Mutating a minibinder against a DUF4333 domain-containing protein

The target is a DUF4333 domain-containing protein from Leucobacter chromiiresistens.

Target sequence: MVGCSNSGPTEIKPADLETKVAALLKTEWKPEVTCPDAIKVEEGASTACSFVRNDGEAKDVKFPLDVVIVSVGDDGEPRFDVEIGYPDQG

Starting binder sequence: NNLKNISKFNIIILRIFIKILIKAFLGGLEAELKLPGLQIEAKKGKLTISHKGRTITIPKSEVSEETLLKKILRLIKNSKKFEFSLRIKQQ

Predicted complex (target, then binder):
């Protein structure tokens, strides 16, 4: 970027993405979100994440969770959609 | 109890999806829970169930995990497939 300070990062690192996704779910049972890869802060970028429930029934069941950047605000803040799928079954 | 056609595992998974849907709805987000032959959508401050071409709005007083679970289970009691997906849109 030339000519000004970035108003936000060019990518969201895995740990930061995990935090953002967990905040969106806002559940009492403290989901553990895992995002192995960073995601670029650009419209249309996507990455495959997952979550598990850390307590109660379905503990250790892994839910696929896809993240897609749908827009980036003027302040550099990304907006994203999440799609949670049925647990993977062998 | 006539729900033994639906595994306990699938009921647990459905409860999890319903909890997330309710939190999204109460938080003012758009969300959609898809099930075989049935769709529940949170949009524009309304929660609706669509089944077999009929759509009803869920009164806010009936938005709870147990009430939604009972409504869903009655509508899908004979389904052989239980595949769910839940989409949440960040405003």
């Amino acid at each position: 970027m030339v000519g000004c300070s970035n108003s936000g990062p060019t990518e969201i690192k895995p740990a930061d993405l995990e935090t953002k996704v967990a905040a969106l779910l806002k559940t009492e049972w403290k989901p553990e979100v895992t995002c192995p890869d960073a995601i670029k802060v650009e419209e249309g970028a996507s990455t495959a994440c997952s979550f598990v429930r850390n307590d109660g029934e379905a503990k250790d069941v892994k839910f696929p969770l896809d993240v897609v950047i749908v827009s980036v605000g003027d302040d550099g803040e990304p907006r994203f959609d999440v799609e949670i799928g049925y647990p993977d079954q062998g | 109890n006539n729900l033994k056609n639906i595994s306990k595992f699938n009921i647990i998974i459905l409860r999890i999806f319903i909890k997330i849907l309710i939190k999204a709805f109460l938080g003012g987000l758009e969300a959609e829970l898809k099930l075989p032959g049935l769709q529940i959508e949170a949009k524009k401050g309304k929660l609706t169930i669509s089944h077999k071409g009929r759509t009803i709005t869920i009164p806010k007083s009936e938005v709870s995990e147990e009430t939604l679970l009972k409504k869903i289970l009655r509508l899908i009691k004979n389904s052989k497939k239980f595949e769910f997906s839940l989409r949440i849109k960040q405003q």

Every structure here is computed, and the binding outcomes are judged from those models rather than measured.

Looking at A24N, the predicted binding verdict is neutral. The binder's Ala24, in its first helix, has no stable contact with the target, and Asn only grazes target Leu24 and Lys26. Binder Ile16 and Ile20 stop packing on target Trp29, and binder Ile88 leaves target Leu24, but new contacts elsewhere, including Ile20 against target Thr27, may compensate. The starting design remains the current lead.

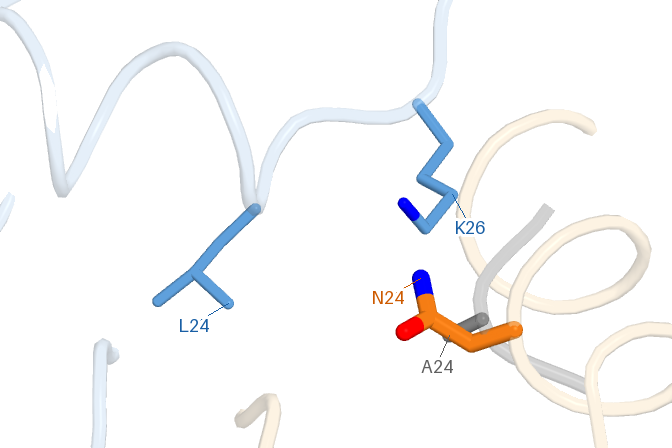
A24N near target Leu24 and Lys26, with the old side chain in gray, the new one in orange and target residues in blue. The close-ups each come from a single predicted structure, whose polar contacts are dashed; some don't hold up in repeat predictions, and the text doesn't count them.

Following K89I, the target is expected to be bound as well as by the current lead. Lys89, on the binder's fifth strand, rests against target Asp81, whereas Ile only brushes Asp81 and Phe80. Binder Arg87 picks up a salt bridge with Asp81 and may be covering for the missing lysine. The mutation is not kept.

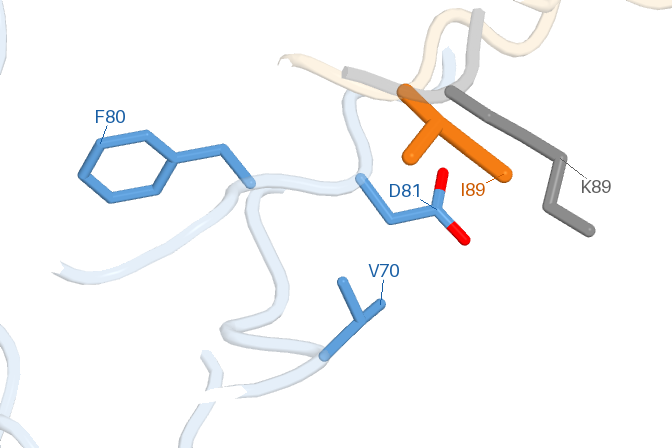
K89I with target Val70, Phe80 and Asp81.

Modeling suggests that, upon E83L, the binder retains its affinity for the target. This binder loop position makes only glancing contact with target Tyr86 as either Glu or Leu. A greasier side chain presumably has little to bury here, and the lead is unchanged.

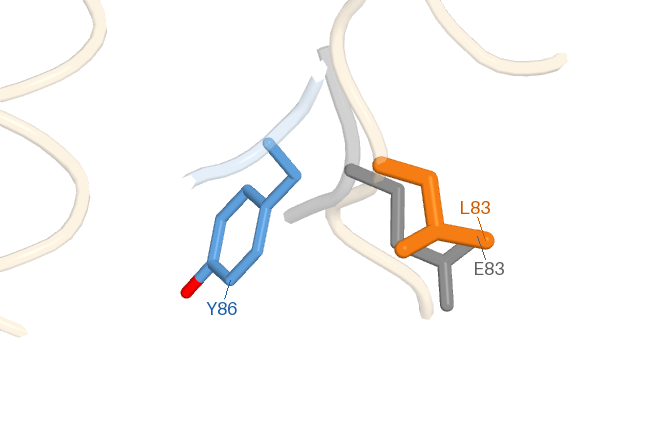
E83L beside target Tyr86.

Mutant S85G is predicted to preserve target binding. Ser85, in the binder's fifth strand, skims target Glu83 and Ile84, and Gly keeps just the faint contact with Ile84. Elsewhere, binder Leu29 settles against target Leu24. The serine side chain seems to contribute little, but removing it brings no advantage, so it stays.

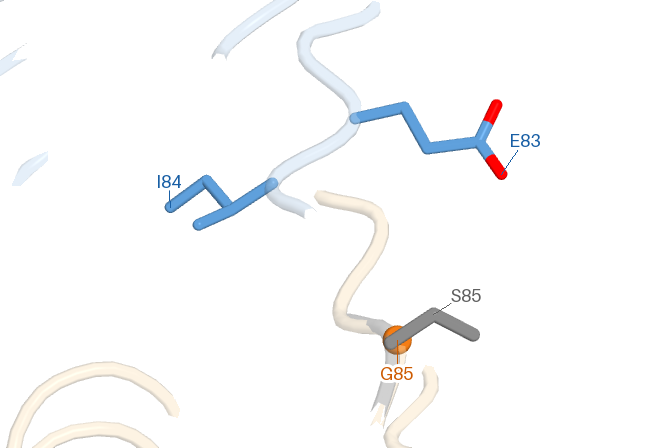
S85G with target Glu83 and Ile84.

The I16W change is predicted to hurt binding. Ile16, in the binder's first helix, packs against target Trp29 and Phe63. Trp keeps both partners and also reaches target Arg53 and Ala58, so touching more of the target is no guarantee of improvement. The large, rigid indole may fit poorly in a space that accommodates an aliphatic side chain. The mutant is dropped.

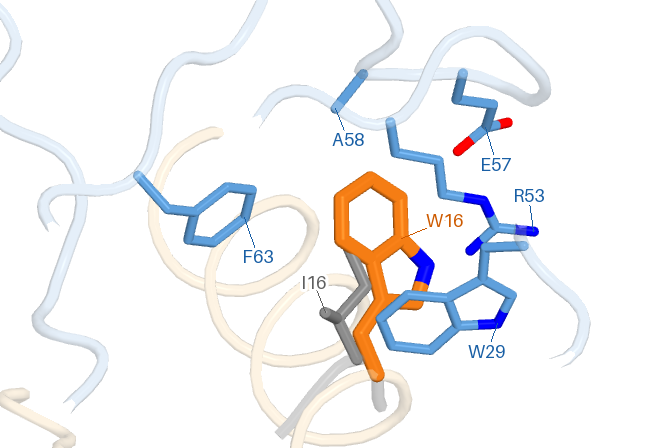
I16W among target Trp29, Arg53, Glu57, Ala58 and Phe63.

With K19E in place, the target is engaged better in the model than by the current lead. Lys19, on the same binder helix, puts a positive charge close to target Arg53. Glu removes that pairing of like charges, and it both hydrogen bonds to target Trp29 and packs against it. Binder Leu29 also meets target Leu24, although that happened in the neutral S85G mutant too. The likelier explanation is relief of repulsion together with the new interaction at Trp29. This mutant becomes the current lead.

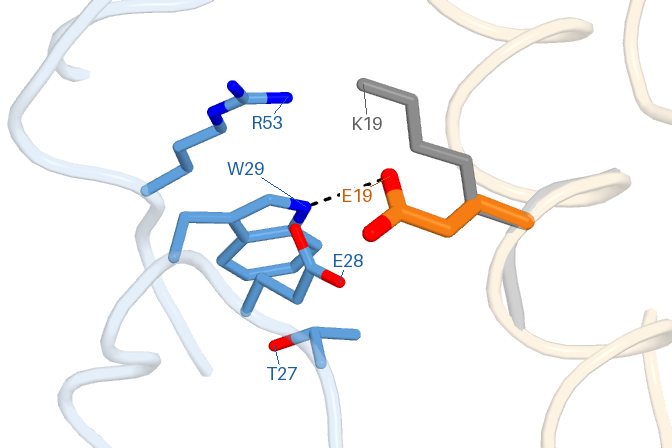
K19E with target Thr27, Glu28, Trp29 and Arg53.

Looking at I16L, the computed binding verdict is favorable. Binder Leu16 lies against target Trp29 and Phe63 just as Ile did, so the contacts alone don't explain the gain. Leu is the same size but branches farther from the backbone, which generally suits a helix better and may fit these rings more comfortably. Given the Trp result, shape seems to matter more than bulk. The current lead is now K19E/I16L.

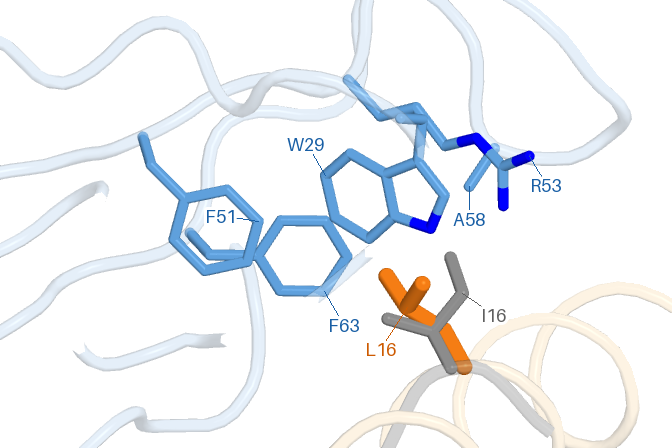
I16L among target Trp29, Phe51, Arg53, Ala58 and Phe63.

Following I20T, the target is expected to be bound far worse than by the current lead. Ile20, one turn along the binder helix from Leu16, packs on target Trp29. The smaller, polar Thr makes only marginal contact with target Leu25, Thr27 and Trp29. The salt bridge that binder Glu19 forms with target Arg53 in the current lead also disappears, as does the packing of binder Lys23 on target Lys26 and binder Leu29 on target Leu24. Ile20 probably serves as a hydrophobic anchor that positions its neighbors, and it is retained.

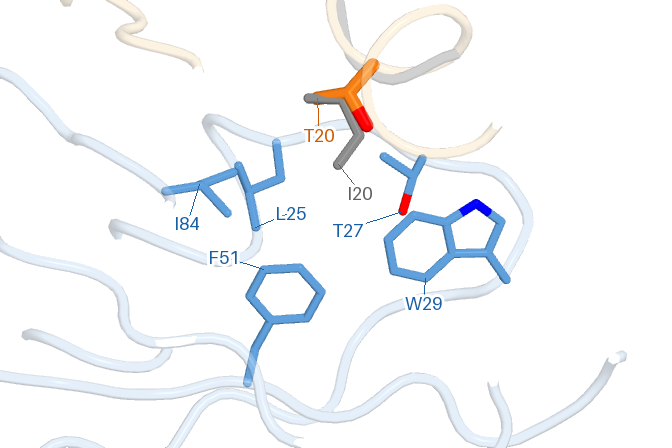
I20T with target Leu25, Thr27, Trp29, Phe51 and Ile84.

Modeling suggests that, upon K89I in this newer background, the binder holds on to its affinity. Again, packing on target Asp81 gives way to light contact with Asp81 and Phe80. Binder Gln90 gains packing on target Arg79, while binder Ile20 and Ile88 lose theirs on target Trp29 and Val82, respectively. No new Arg87 salt bridge appears this time, so the lysine may simply be dispensable. The lead stays as it is.

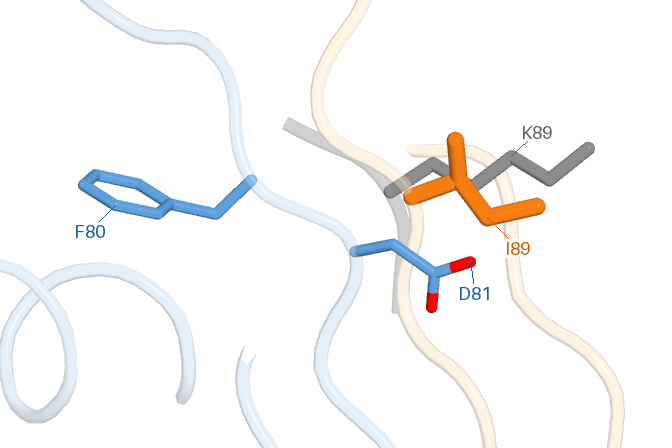
K89I beside target Phe80 and Asp81.

Mutant K8R leaves predicted binding intact. Neither Lys nor Arg at this early position in the binder's first helix holds a lasting contact with the target. The swap also conserves charge, so little change is to be expected, and it is not carried forward.

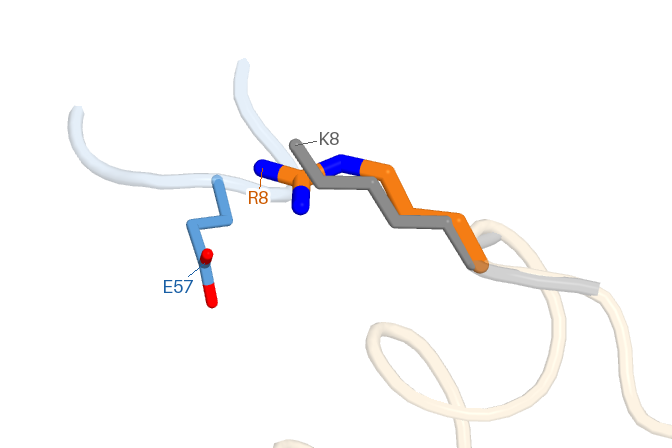
K8R with target Glu57.

The Q90E change is neutral for predicted binding. Gln90, just past the binder's fifth strand, packs on target Leu24 and Phe80 and hydrogen bonds to the Phe80 backbone, including through its own main chain. Glu preserves all of this and adds packing on target Arg79, though no salt bridge. Binder Ile20 also reaches target Ile84. The similarly shaped side chains appear interchangeable, and Gln stays.

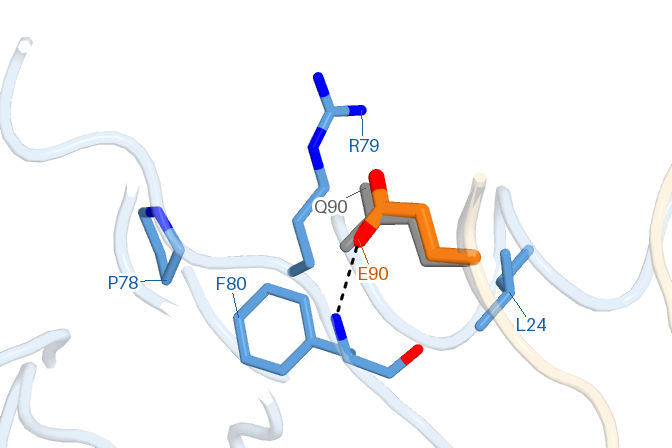
Q90E with target Leu24, Pro78, Arg79 and Phe80.

With A24N in place on the K19E/I16L background, the target is predicted to be engaged worse than by the current lead. Where binder Ala24 has no steady partner, Asn brushes target Leu24, Leu25 and Lys26. Binder Ile20 loses its packing on target Trp29, and binder Leu29 and Ile88 both come off target Leu24. Asn may disturb this hydrophobic region in both backgrounds, but here no new packing makes up for it. A mutation tolerated in one sequence can be costly in a close relative, and this one is discarded.

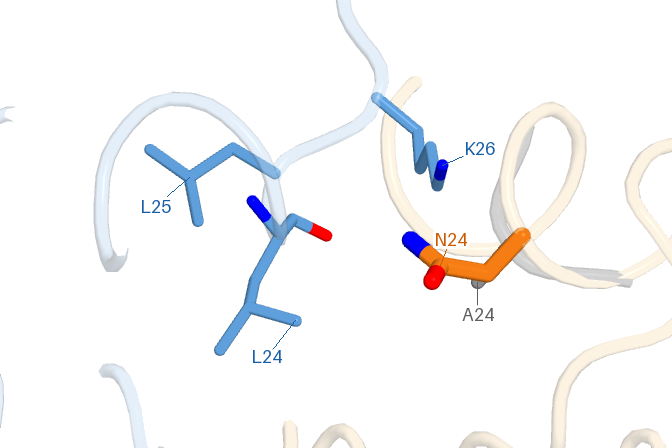
A24N beside target Leu24, Leu25 and Lys26.

Looking at F17M, the modeled binding verdict is favorable. Phe17, in the binder's first helix, packs on target Phe63, Ile84 and Gly85, and Met keeps Phe63 and Ile84. The nearby binder loop adjusts: Phe82 now rests on target Tyr86, and Phe84 gains packing on target Ile84 and Gly85 while giving up its backbone hydrogen bond with Tyr86. The slimmer, flexible Met plausibly makes room for these rings, with the extra packing outweighing the lost bond. K19E/I16L/F17M becomes the current lead.

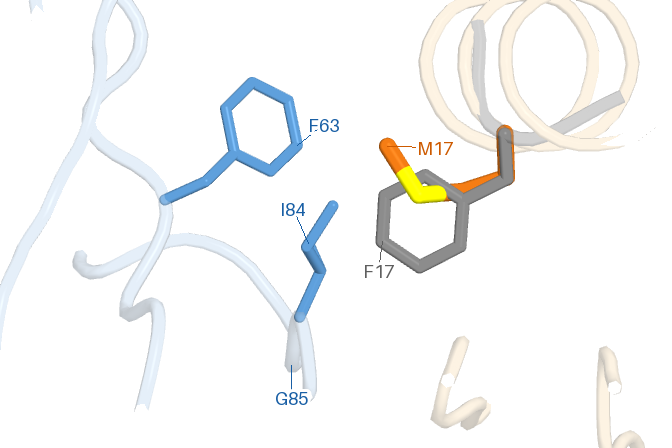
F17M with target Phe63, Ile84 and Gly85.

Following Q90E on this lead, the target is expected to be bound about as well as before. Binder Glu90 keeps the packing on target Leu24 and Phe80 and the hydrogen bonds to Phe80. It adds a main-chain hydrogen bond to target Arg79, while binder Ile88 slips off target Leu24. Once more the negative charge finds no salt bridge, and the mutation is left out.

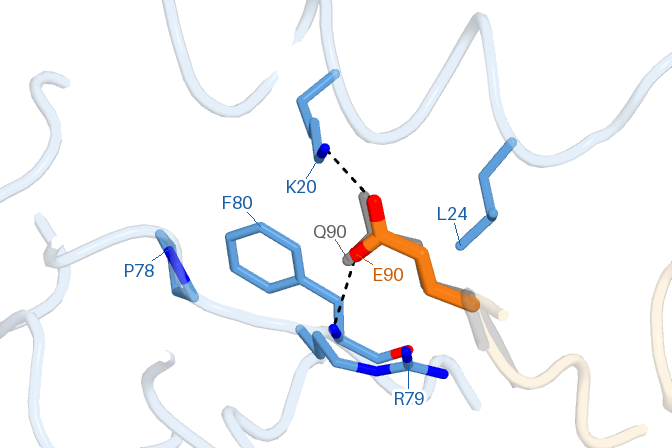
Q90E among target Lys20, Leu24, Pro78, Arg79 and Phe80.

Modeling suggests that, upon L86M, the binder maintains its affinity. Leu86, in the binder's fifth strand, both packs on target Ile84 and pairs with it backbone to backbone. Met keeps only the backbone bond, while binder Ile20 gains packing on target Phe51 and binder Phe84 on target Phe63. The surrounding hydrophobic residues seem able to take up the slack. The lead keeps Leu.

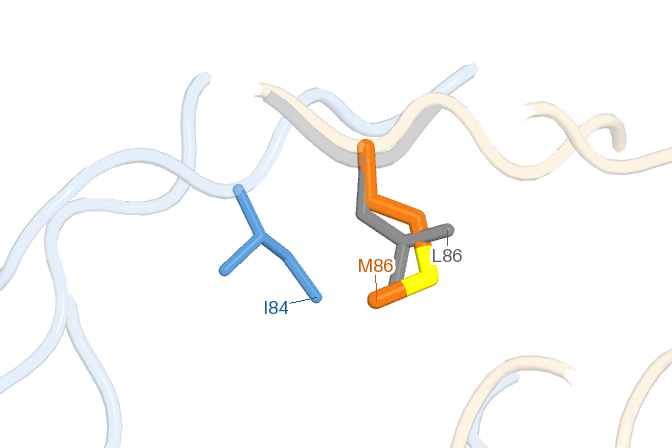
L86M beside target Ile84.

Mutant I88R shows greatly diminished binding in the prediction. Ile88, on that same binder strand, packs on target Leu24 and Val82 and shares a backbone hydrogen bond with Val82. Arg holds no stable contact at all, and the binder shifts on the target. Binder Phe9 moves from target Pro87 to Ala58, and binder Glu19 loses its salt bridge with target Arg53. A long, charged side chain probably cannot settle on this hydrophobic patch, undoing the strand pairing at that spot as well. The mutant is rejected.

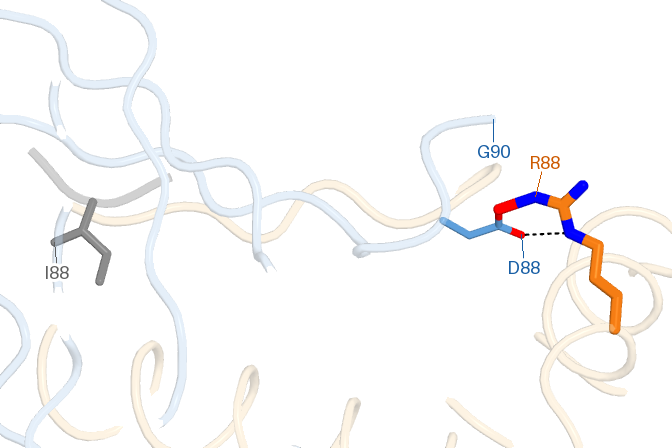
I88R with target Asp88 and Gly90, showing the old binder laid onto the new pose.

The N10D change is computed to be neutral for binding. Asn10, in the binder's first helix, hydrogen bonds to target Tyr86 and packs against it. Asp loses the packing but keeps the hydrogen bond, which may be all this position needs. The lead is unchanged.

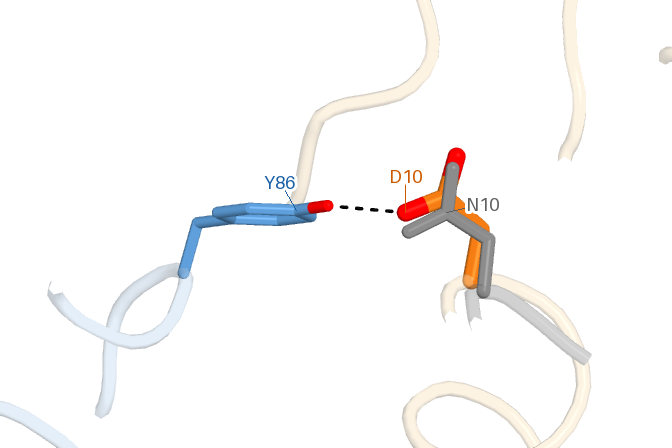
N10D beside target Tyr86.

With E19D in place, the target is modeled as being engaged as well as by the current lead. The shorter Asp still hydrogen bonds to target Trp29, but loses the packing on that ring and the salt bridge with target Arg53. The bridge between binder Lys23 and target Glu28 goes too. This suggests that K19E owed its benefit more to removing a positive charge and accepting a hydrogen bond than to any salt bridge. Glu stays.

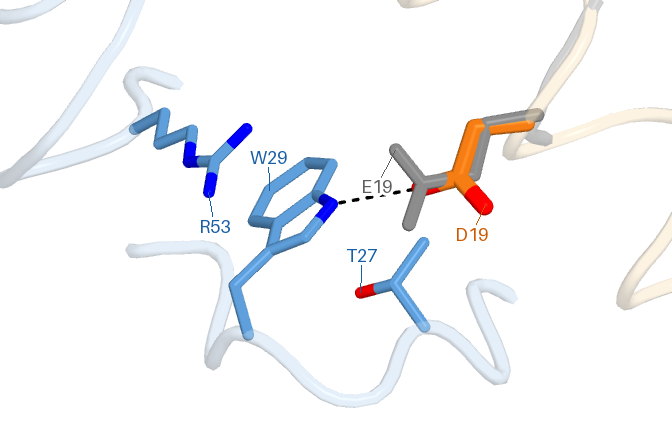
E19D with target Thr27, Trp29 and Arg53.

Looking at K71I, the predicted binding verdict is neutral. Position 71 lies in the binder's second helix and has no steady contact with the target as either Lys or Ile, which likely explains the indifference. The mutation is not adopted.

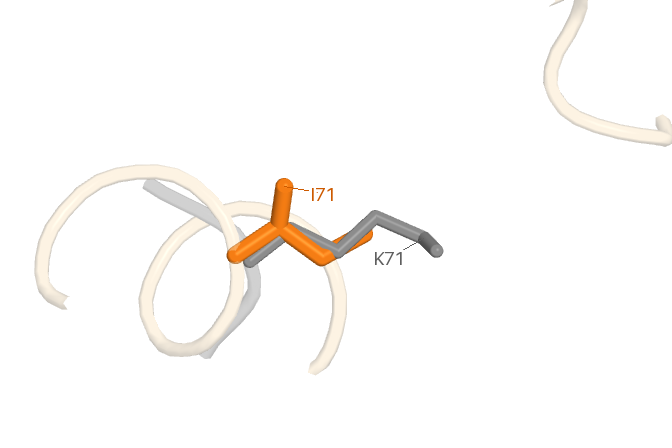
K71I, with no target residue close enough to be drawn.

The best design overall is K19E/I16L/F17M. It is predicted to bind far better than the starting design, with a confidently modeled interface.

Final binder sequence: NNLKNISKFNIIILRLMIEILIKAFLGGLEAELKLPGLQIEAKKGKLTISHKGRTITIPKSEVSEETLLKKILRLIKNSKKFEFSLRIKQQ

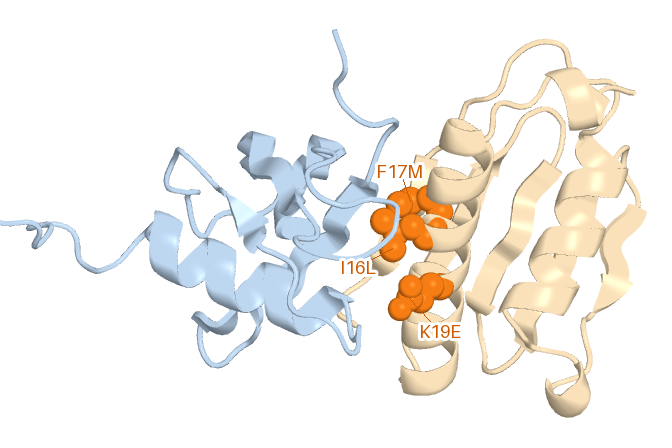
The whole final complex, with the target in pale blue, the binder in pale orange and the side chains that differ from the start as orange spheres.

For this target, the predictions favor a binder that lays a helix over target Trp29, Phe63 and Ile84 and pairs a strand with the target backbone at Phe80, Val82 and Ile84. On the binder helix, they favor moderately sized hydrophobic side chains: Leu at 16, Met at 17 and Ile at 20. Binder position 19 does best with an acidic residue, Glu or Asp, that hydrogen bonds to target Trp29 and avoids repelling Arg53. On the binder strand, Ile88 against target Leu24 and Val82 appears to be the key side chain, while 86 accepts Leu or Met and the adjoining 90 accepts Gln or Glu. At the other end of the interface, binder Phe82, Phe84 and a hydrogen-bonding Asn or Asp at 10 engage target Tyr86.

The models argue most strongly against polar Thr at binder position 20 and charged Arg at 88. They also disfavor bulky Trp at 16, Lys at 19 and, depending on the background, Asn in place of Ala24. Binder positions 8, 71, 83, 85 and 89 tolerate the mutations tried but show no predicted gain.